The target is a lipid/polyisoprenoid-binding YceI-like domain-containing protein. Its binding site spans strands, loops and a helical stretch, mixing aromatic and aliphatic side chains with several aspartates.

Target sequence: MKRLAILLALALPGLAAATDYTVQPASSTLGFSNTFQGESFDGRFDRWTAAISYDAANLATSKFDVEVDLASVKTGDRDRDGALPGADFFDVAKFPKAHFVTTGFRRSGGKVIADGTLTLRGVTKPVSLEVTFKPQAAGATLDVAGTVKRLDFGVGTGDYADTSVIGGDVKVTAHLQLAPK

The starting design is a 66-residue minibinder: QKNLPGGWMFRVFLVIIIKKMKKKKIKKEKEAKKFLKKFLKKHPKYNSPLFFFKEKKHLKKFLKKQ

Here is the predicted structure of the unmutated complex.
Amino acid sequence: MKRLAILLALALPGLAAATDYTVQPASSTLGFSNTFQGESFDGRFDRWTAAISYDAANLATSKFDVEVDLASVKTGDRDRDGALPGADFFDVAKFPKAHFVTTGFRRSGGKVIADGTLTLRGVTKPVSLEVTFKPQAAGATLDVAGTVKRLDFGVGTGDYADTSVIGGDVKVTAHLQLAPK
Amino acid sequence: QKNLPGGWMFRVFLVIIIKKMKKKKIKKEKEAKKFLKKFLKKHPKYNSPLFFFKEKKHLKKFLKKQ
């Protein structure tokens, strides 16, 4: 009992605290890429929020919580931008927002992985993101990348389900400029 | 996008229709027209794939490649 208390006293409470960040929206992006008949196209969302806590020394205290206004999609094609919010794809009339929240972080092969859940089109499934966090003089950059299988969420089913026509694997990326809270 | 409804969506539907006709091994013009009529009944606001194949050279060229 006495020797166990000595080990607990060596824990440095200040090193366990997560660092909270404010996202700087003018210099941050959240986007995706997919294919049509093998040709790449890019998209972005112009309206989203992210609550970011990250501590590289103690990943267990870290958390990402992201909401995306799906009607804010822009892909550089007017017809595509009108179609993606529709019932066959995002169905924003019923499901206006996507939501990603982390459940944990891990290190794998020298990389940091954020495990979480994505709710999209009313379907909640696990999604993992590769995390790159770079400290800077006045804050940090956070880059995340992952793959989302659109058909797992019902995005483009029926006649649109042929992934050789519209790609099944959607590459998602975000680049966040962060300031300390 | 100017005068054609569903510019990107038109291209998506055209590709889908071509692949479905190829998968069904449709080789005769009458069969192709019947298939296109049935498919477009399901998607009535997208008659542009039928318009594309109204030019018989396009439909015949596709069927000859089957």
């Amino acid at each position: 009992m006495k020797r166990l208390a000595i080990l607990l006293a060596l824990a440095l409470p200040g090193l366990a605290a997560a660092t909270d960040y404010t996202v700087q929206p003018a210099s941050s992006t959240l986007g995706f890429s997919n294919t049509f008949q093998g040709e790449s196209f890019d998209g972005r969302f112009d309206r989203w929020t992210a609550a970011i806590s990250y501590d590289a020394a103690n990943l267990a205290t870290s958390k990402f919580d992201v909401e995306v206004d799906l009607a804010s999609v822009k892909t550089g094609d007017r017809d595509r931008d009108g179609a993606l919010p529709g019932a066959d794809f995002f169905d924003v009339a019923k499901f206006p927002k996507a939501h990603f929240v982390t459940t944990g972080f891990r290190r794998s092969g020298g990389k940091v992985i954020a495990d979480g859940t994505l709710t999209l089109r009313g379907v909640t499934k696990p999604v993992s993101l590769e995390v790159t966090f770079k400290p800077q003089a006045a804050g940090a950059t956070l880059d995340v990348a992952g793959t989302v299988k659109r058909l797992d969420f019902g995005v483009g089913t029926g006649d649109y389900a042929d992934t050789s026509v519209i790609g099944g694997d959607v590459k998602v990326t975000a680049h966040l400029q962060l300031a300390p809270k | 996008q100017k005068n054609l409804p569903g510019g990107w969506m038109f291209r998506v539907f055209l590709v889908i229709i071509i692949k479905k006709m190829k998968k069904k091994k449709i080789k005769k013009e009458k069969e192709a027209k019947k298939f296109l009529k049935k498919f477009l009944k399901k998607h009535p606001k997208y008659n542009s794939p039928l318009f594309f194949f109204k030019e018989k050279k396009h439909l015949k060229k596709f069927l000859k490649k089957q």

All structures and binding effects here come from computation, not measurement. Each round mutates the binder and compares it with the parent, the best design so far.

What does K42H do in the binder's second helix? Predicted affinity is about the same. Lys42 forms a salt bridge with target Asp159, whereas histidine makes no steady contact, so this bridge appears dispensable. The starting design remains the parent.

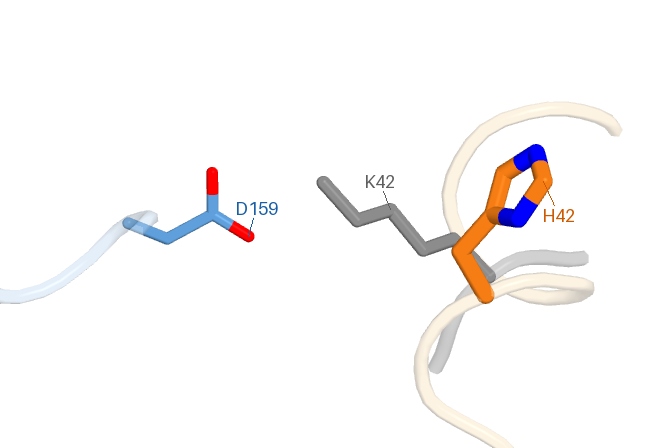
K42H beside target Asp159, with the old side chain gray, the new one orange and the target blue. Each close-up shows one of several predicted models, with close polar atoms joined by dashes; the text follows the consensus of the predictions, so the two can differ.

How do W8Q and R11E fare in the first helix? Predicted affinity is far lower, and the binder has no reliable placement. In the parent, Trp8 rests against target Phe36, Arg80 and Ile166 and forms a backbone hydrogen bond to Asp79, while Arg11 touches Phe36. Losing the large ring or adding negative charge near an acidic site could be responsible.

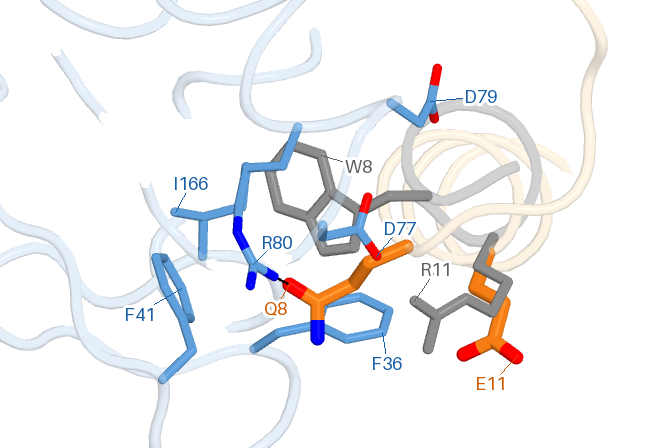
W8Q and R11E with target Phe36, Asp79, Arg80 and Ile166.

What happens with I16K, further along that helix? It is predicted to weaken binding greatly, leaving no dependable bound arrangement. Ile16 lies against target Asp159 and Tyr160. Despite the nearby acid, lysine probably cannot replace a branched hydrophobic side chain beside the tyrosine ring.

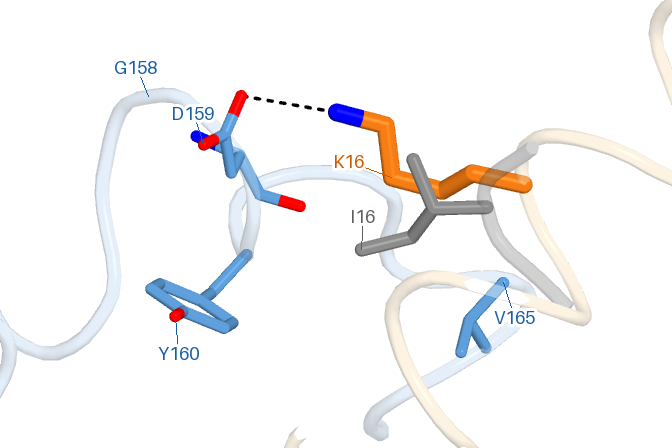
I16K with target Asp159, Tyr160 and Val165.

What follows from K42R with K65S? Predicted affinity is higher, and this design becomes the parent. Arg42 keeps the salt bridge to target Asp159, while binder Ile16 loses its contact there. Position 65, in the third helix, has no steady contact before or after. Arginine's broad charged group may suit the aspartate better, but neither mutation is tested alone.

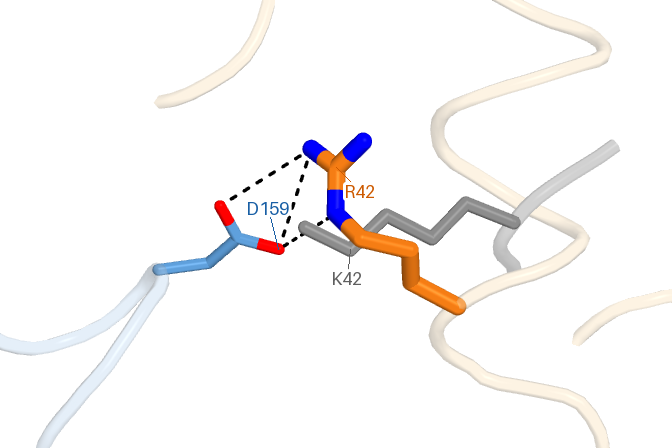
K42R with target Asp159.

How does the first helix respond to W8H and V15N? The pair is predicted to weaken binding sharply, and the model cannot place the binder with confidence. In the parent, Trp8 meets target Asp79, Arg80 and Ile166, and Val15 sits against Phe36, Gln37 and Val165. Both replacements are more polar and probably cover the hydrophobic surface poorly.

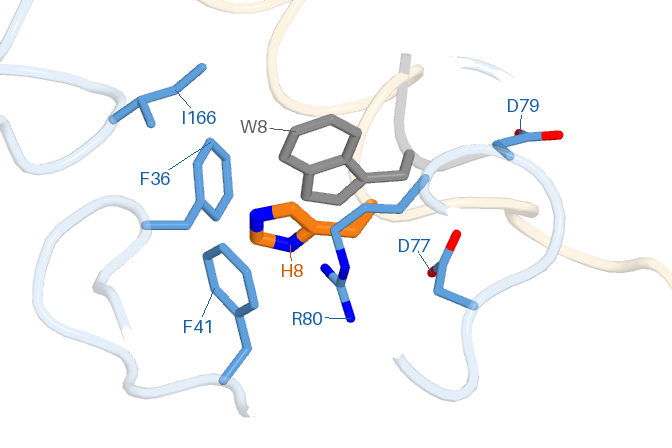
W8H with target Phe36, Asp79, Arg80 and Ile166.

What about G7I with F39N? Predicted affinity is lower. Loop position 7 only grazes target Asp79 either way, while Asn39, in the second helix, gives up the contact Phe39 makes with Asp159. Binder Gly6 and Trp8 gain contacts with Asp79, and Ile16 with Asp159, but Phe13 leaves Tyr160 and His43 loses its hydrogen bond to Asp159. Either mutation could drive this shift.

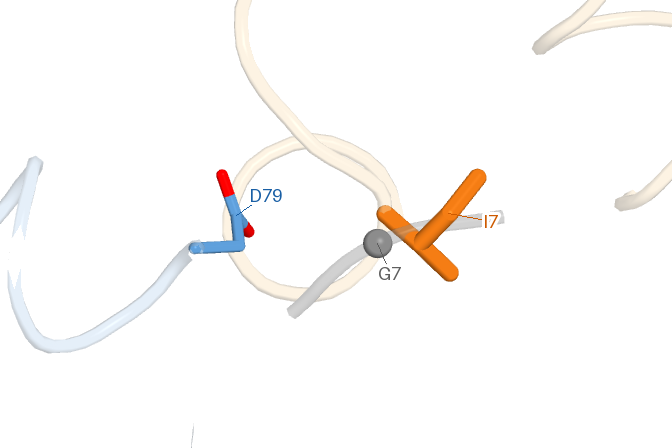
G7I with target Asp79.

What comes of V12A with V15I? Predicted affinity is much lower. Val12 touches target Phe36 and Tyr160, but alanine reaches only Phe36; Ile15 keeps valine's partners. Binder Phe13 and His43 also lose packing against Tyr160, and Arg11 against Phe36, although Ile16 gains contacts. Poorer coverage of the two rings is a plausible cause, though the added bulk at 15 may contribute.

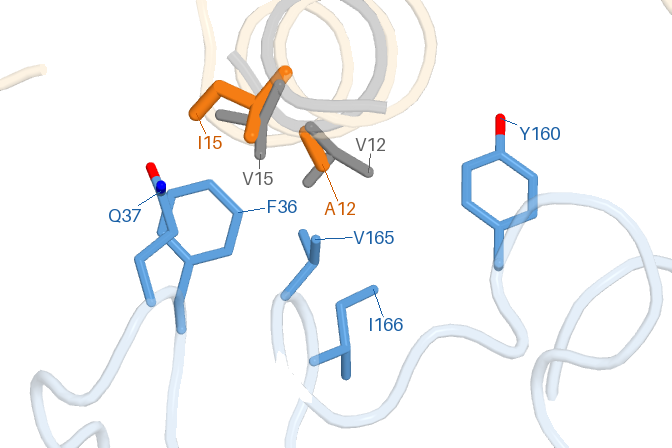
V12A and V15I with target Phe36, Gln37, Tyr160 and Val165.

Does E31D, in the second helix, make a difference? It is predicted to strengthen binding and joins the parent. Neither acid makes steady contact with the target, but binder Ile16 now reaches target Val165. The effect is presumably indirect, and the contacts do not show how it arises.

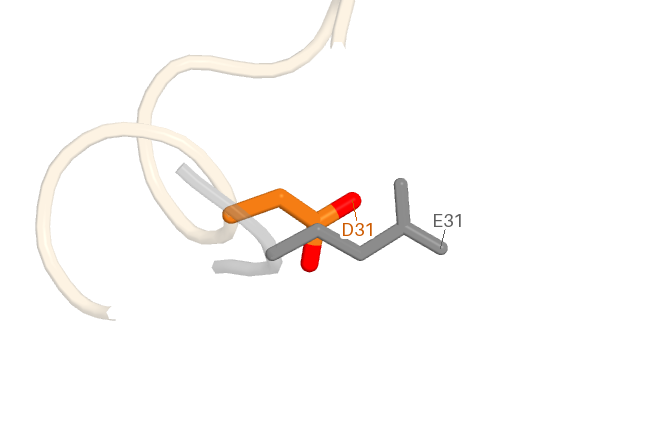
E31D, with no target residue close enough to be drawn.

How do F13H and E55Y compare with this parent? Predicted affinity is higher, so both are carried forward. Like phenylalanine, His13 in the first helix lies against target Tyr160, and it adds a hydrogen bond to it. A polar ring plausibly suits tyrosine, which offers both a ring and a hydroxyl. Position 55, in the third helix, has no steady contact either way, but an indirect contribution remains possible.

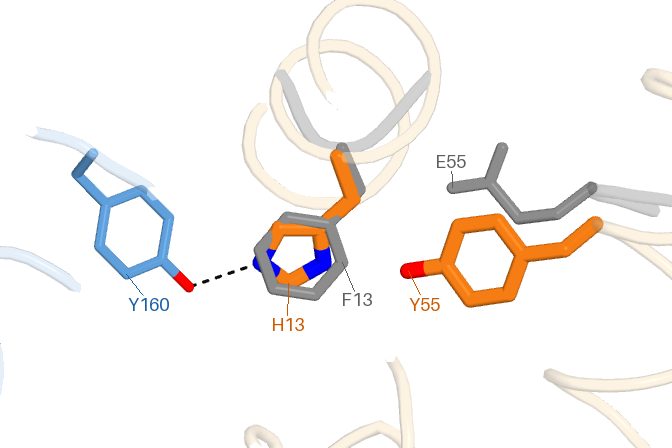
F13H and E55Y, shown with target Tyr160.

What do R11Q and I18R do together in the first helix? Predicted affinity is essentially unchanged, and the parent stays. Gln11 touches target Phe36 as arginine does, suggesting that this contact needs no charge. Neither residue at 18 makes steady contact.

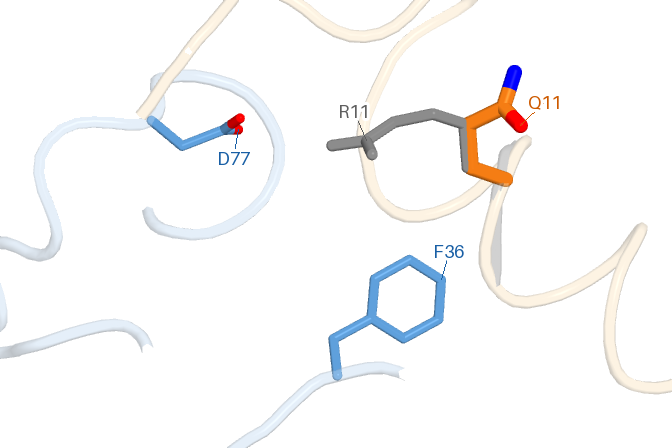
R11Q with target Phe36 and Asp77.

And I18R alone? It is predicted to weaken binding severely. Position 18 still has no steady partner. Binder His43 loses packing against target Asp159, while Val12 gains Ile166 and Lys19 gains Val165. These shifts explain neither the size of the drop nor its absence alongside R11Q.

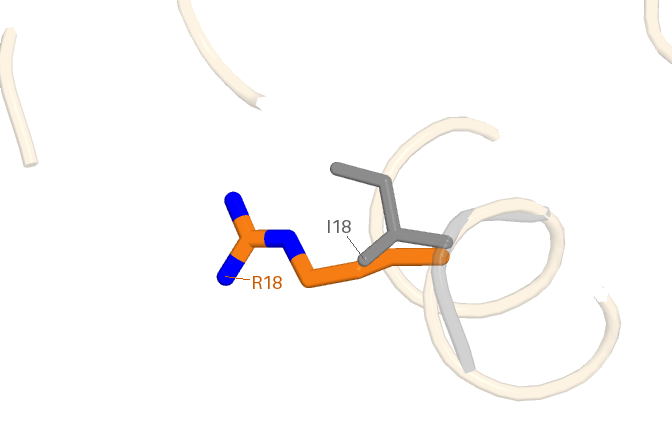
I18R, with no target residue near enough to be drawn.

What is the effect of K19L with F39Q? Predicted affinity is lower. Lys19, in the first helix, forms a salt bridge with target Asp162 and a hydrogen bond to Ser164; leucine can make neither and only brushes that loop. Gln39 scarcely reaches Asp159, although binder Ile16 regains contact there. Either loss could matter.

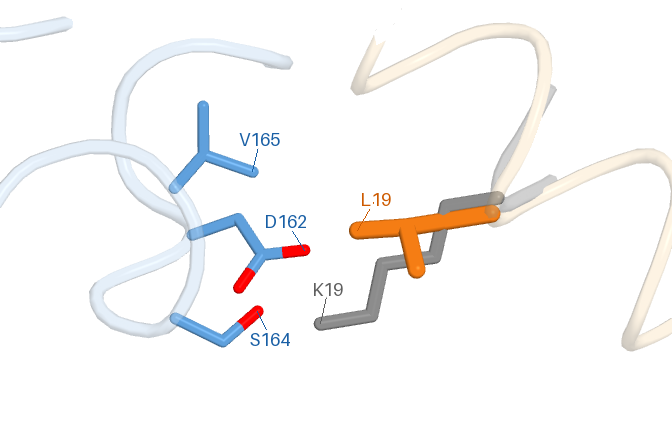
K19L with target Asp162, Ser164 and Val165.

How does R11Q behave alongside F53K? Predicted affinity holds roughly level, and neither mutation is kept. Gln11 preserves the contact with target Phe36, and position 53, in the third helix, has no steady contact as phenylalanine or lysine.

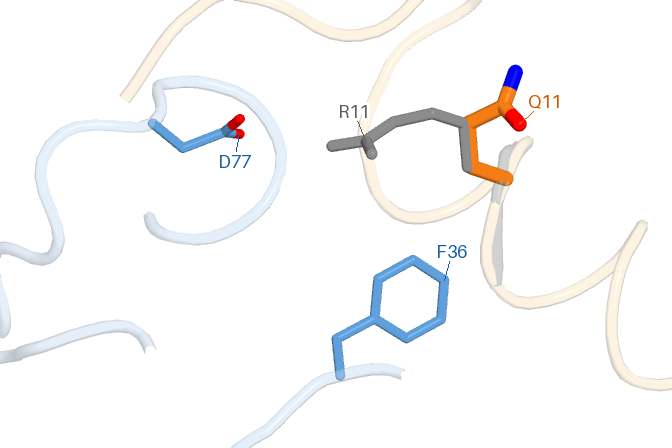
R11Q near target Phe36 and Asp77.

What if R11Q is paired with K45D? Predicted affinity is again similar to the parent's. Gln11 still meets target Phe36. Loop position 45 has no steady partner with either charge, which may be why the reversal is tolerated.

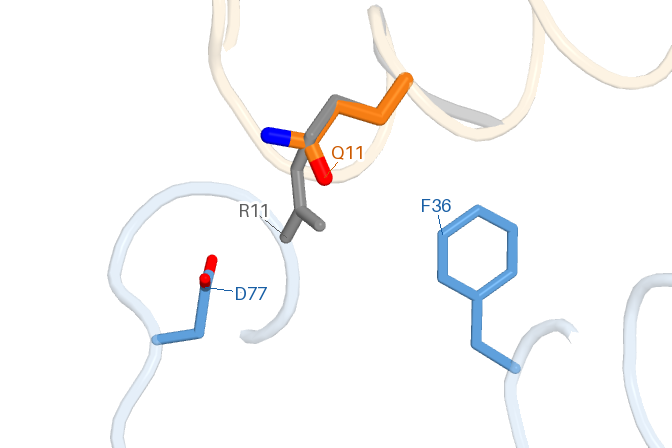
R11Q beside target Phe36 and Asp77.

Where do V12W and R42N lead? They are predicted to weaken binding greatly. Trp12 adds target Phe89 and Ile166 to valine's Phe36 and Tyr160, but Asn42 loses the salt bridge to Asp159, and binder Ile16 leaves Val165. Since K42H removes that bridge at little cost, crowding by tryptophan is a reasonable suspect, though this round cannot separate the two.

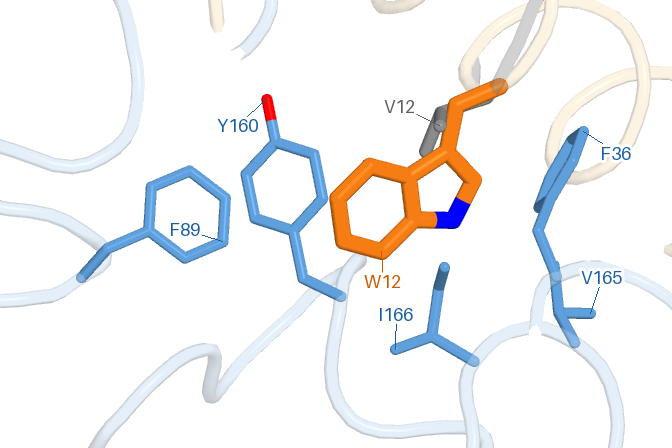
V12W with target Phe36, Phe89, Tyr160 and Ile166.

What does F51L do in the third helix? Predicted affinity barely moves, and the parent is retained. Neither hydrophobic side chain makes steady contact with the target.

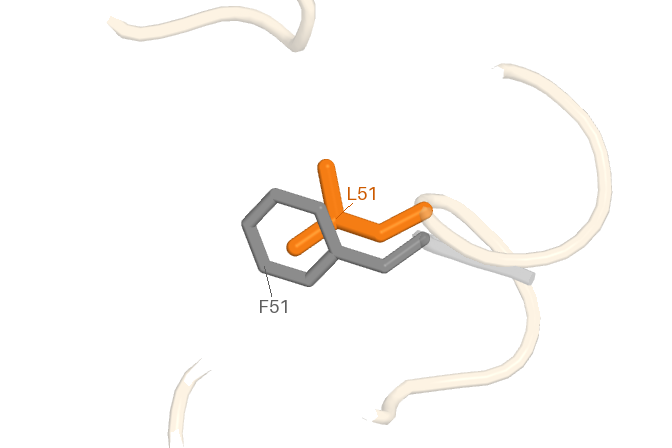
F51L, with no target residue close enough to be drawn.

How do Q1F and F39L fare? The pair is predicted to weaken binding. Gln1, at the binder's tip, rests on target Gln37, which phenylalanine only skims. Leu39 keeps its contact with Asp159, but binder Lys20 loses its salt bridge there, and Ile16 loses Val165 as Val12 gains Ile166. All three replacements of Phe39 accompany lower predicted affinity, though always with a second mutation.

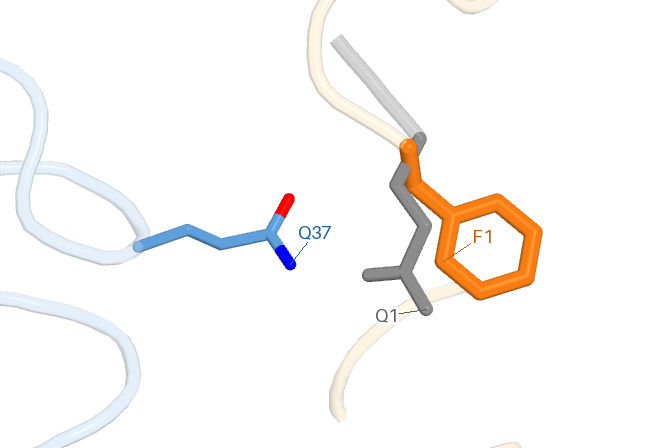
Q1F with target Gln37.

What does R11Q do by itself? Predicted affinity is about equal, so the parent stays. Glutamine maintains the contact with target Phe36, supporting the idea that positive charge is optional here.

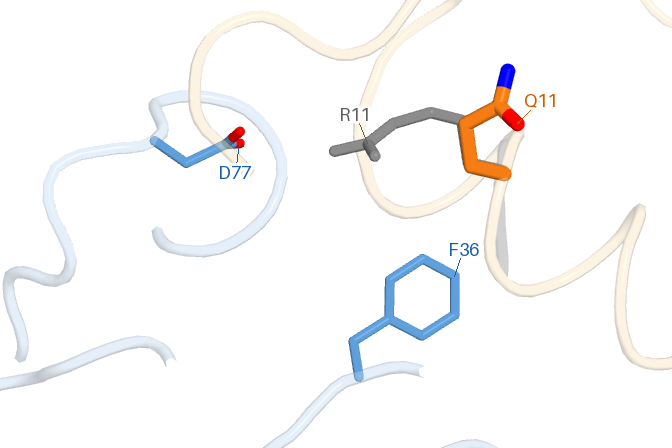
R11Q with target Phe36 and Asp77.

The best design carries F13H, E31D, K42R, E55Y and K65S. Its interface is modelled with confidence, and its predicted affinity is far higher than the starting design's.

Final sequence: QKNLPGGWMFRVHLVIIIKKMKKKKIKKEKDAKKFLKKFLKRHPKYNSPLFFFKYKKHLKKFLKSQ

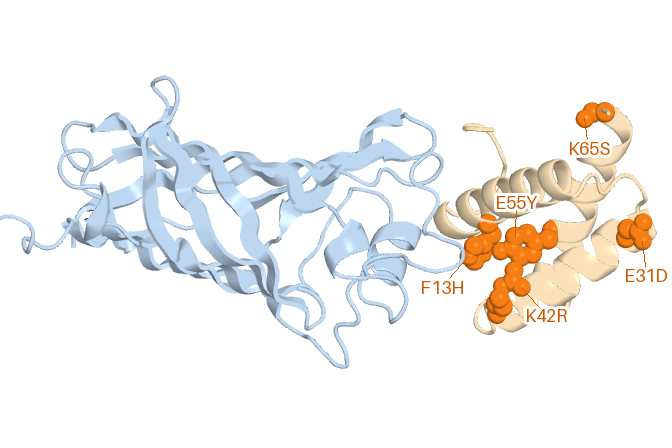
The final complex, with the target pale blue, the binder pale orange and side chains that differ from the start as orange spheres.

For this target, the predictions favor a helix with a hydrophobic face: a large aromatic at binder position 8, valines at 12 and 15, and isoleucine at 16, together covering target Phe36, Phe41, Tyr160 and Val165. Binder Met9, never varied, adds contacts with target Asp79, Ala83, Phe89 and Tyr160. At 13, the favored design has a ring that can also hydrogen-bond to target Tyr160, while position 11 accepts arginine or glutamine.

Around that face, the predictions favor positive and hydrogen-bonding partners for the target's acidic loop: binder Lys19 for Asp162 and Ser164, and Lys20, Arg42 and His43 for Asp159, with Phe39 packed alongside. They argue against lysine at 16 and, less conclusively because the mutations come in pairs, against polar replacements at 8 or 15, resizing position 12, and replacing Lys19 or Phe39. Positions without steady contacts also deserve care, since mutations at 18 and 31 shift predicted affinity in opposite directions.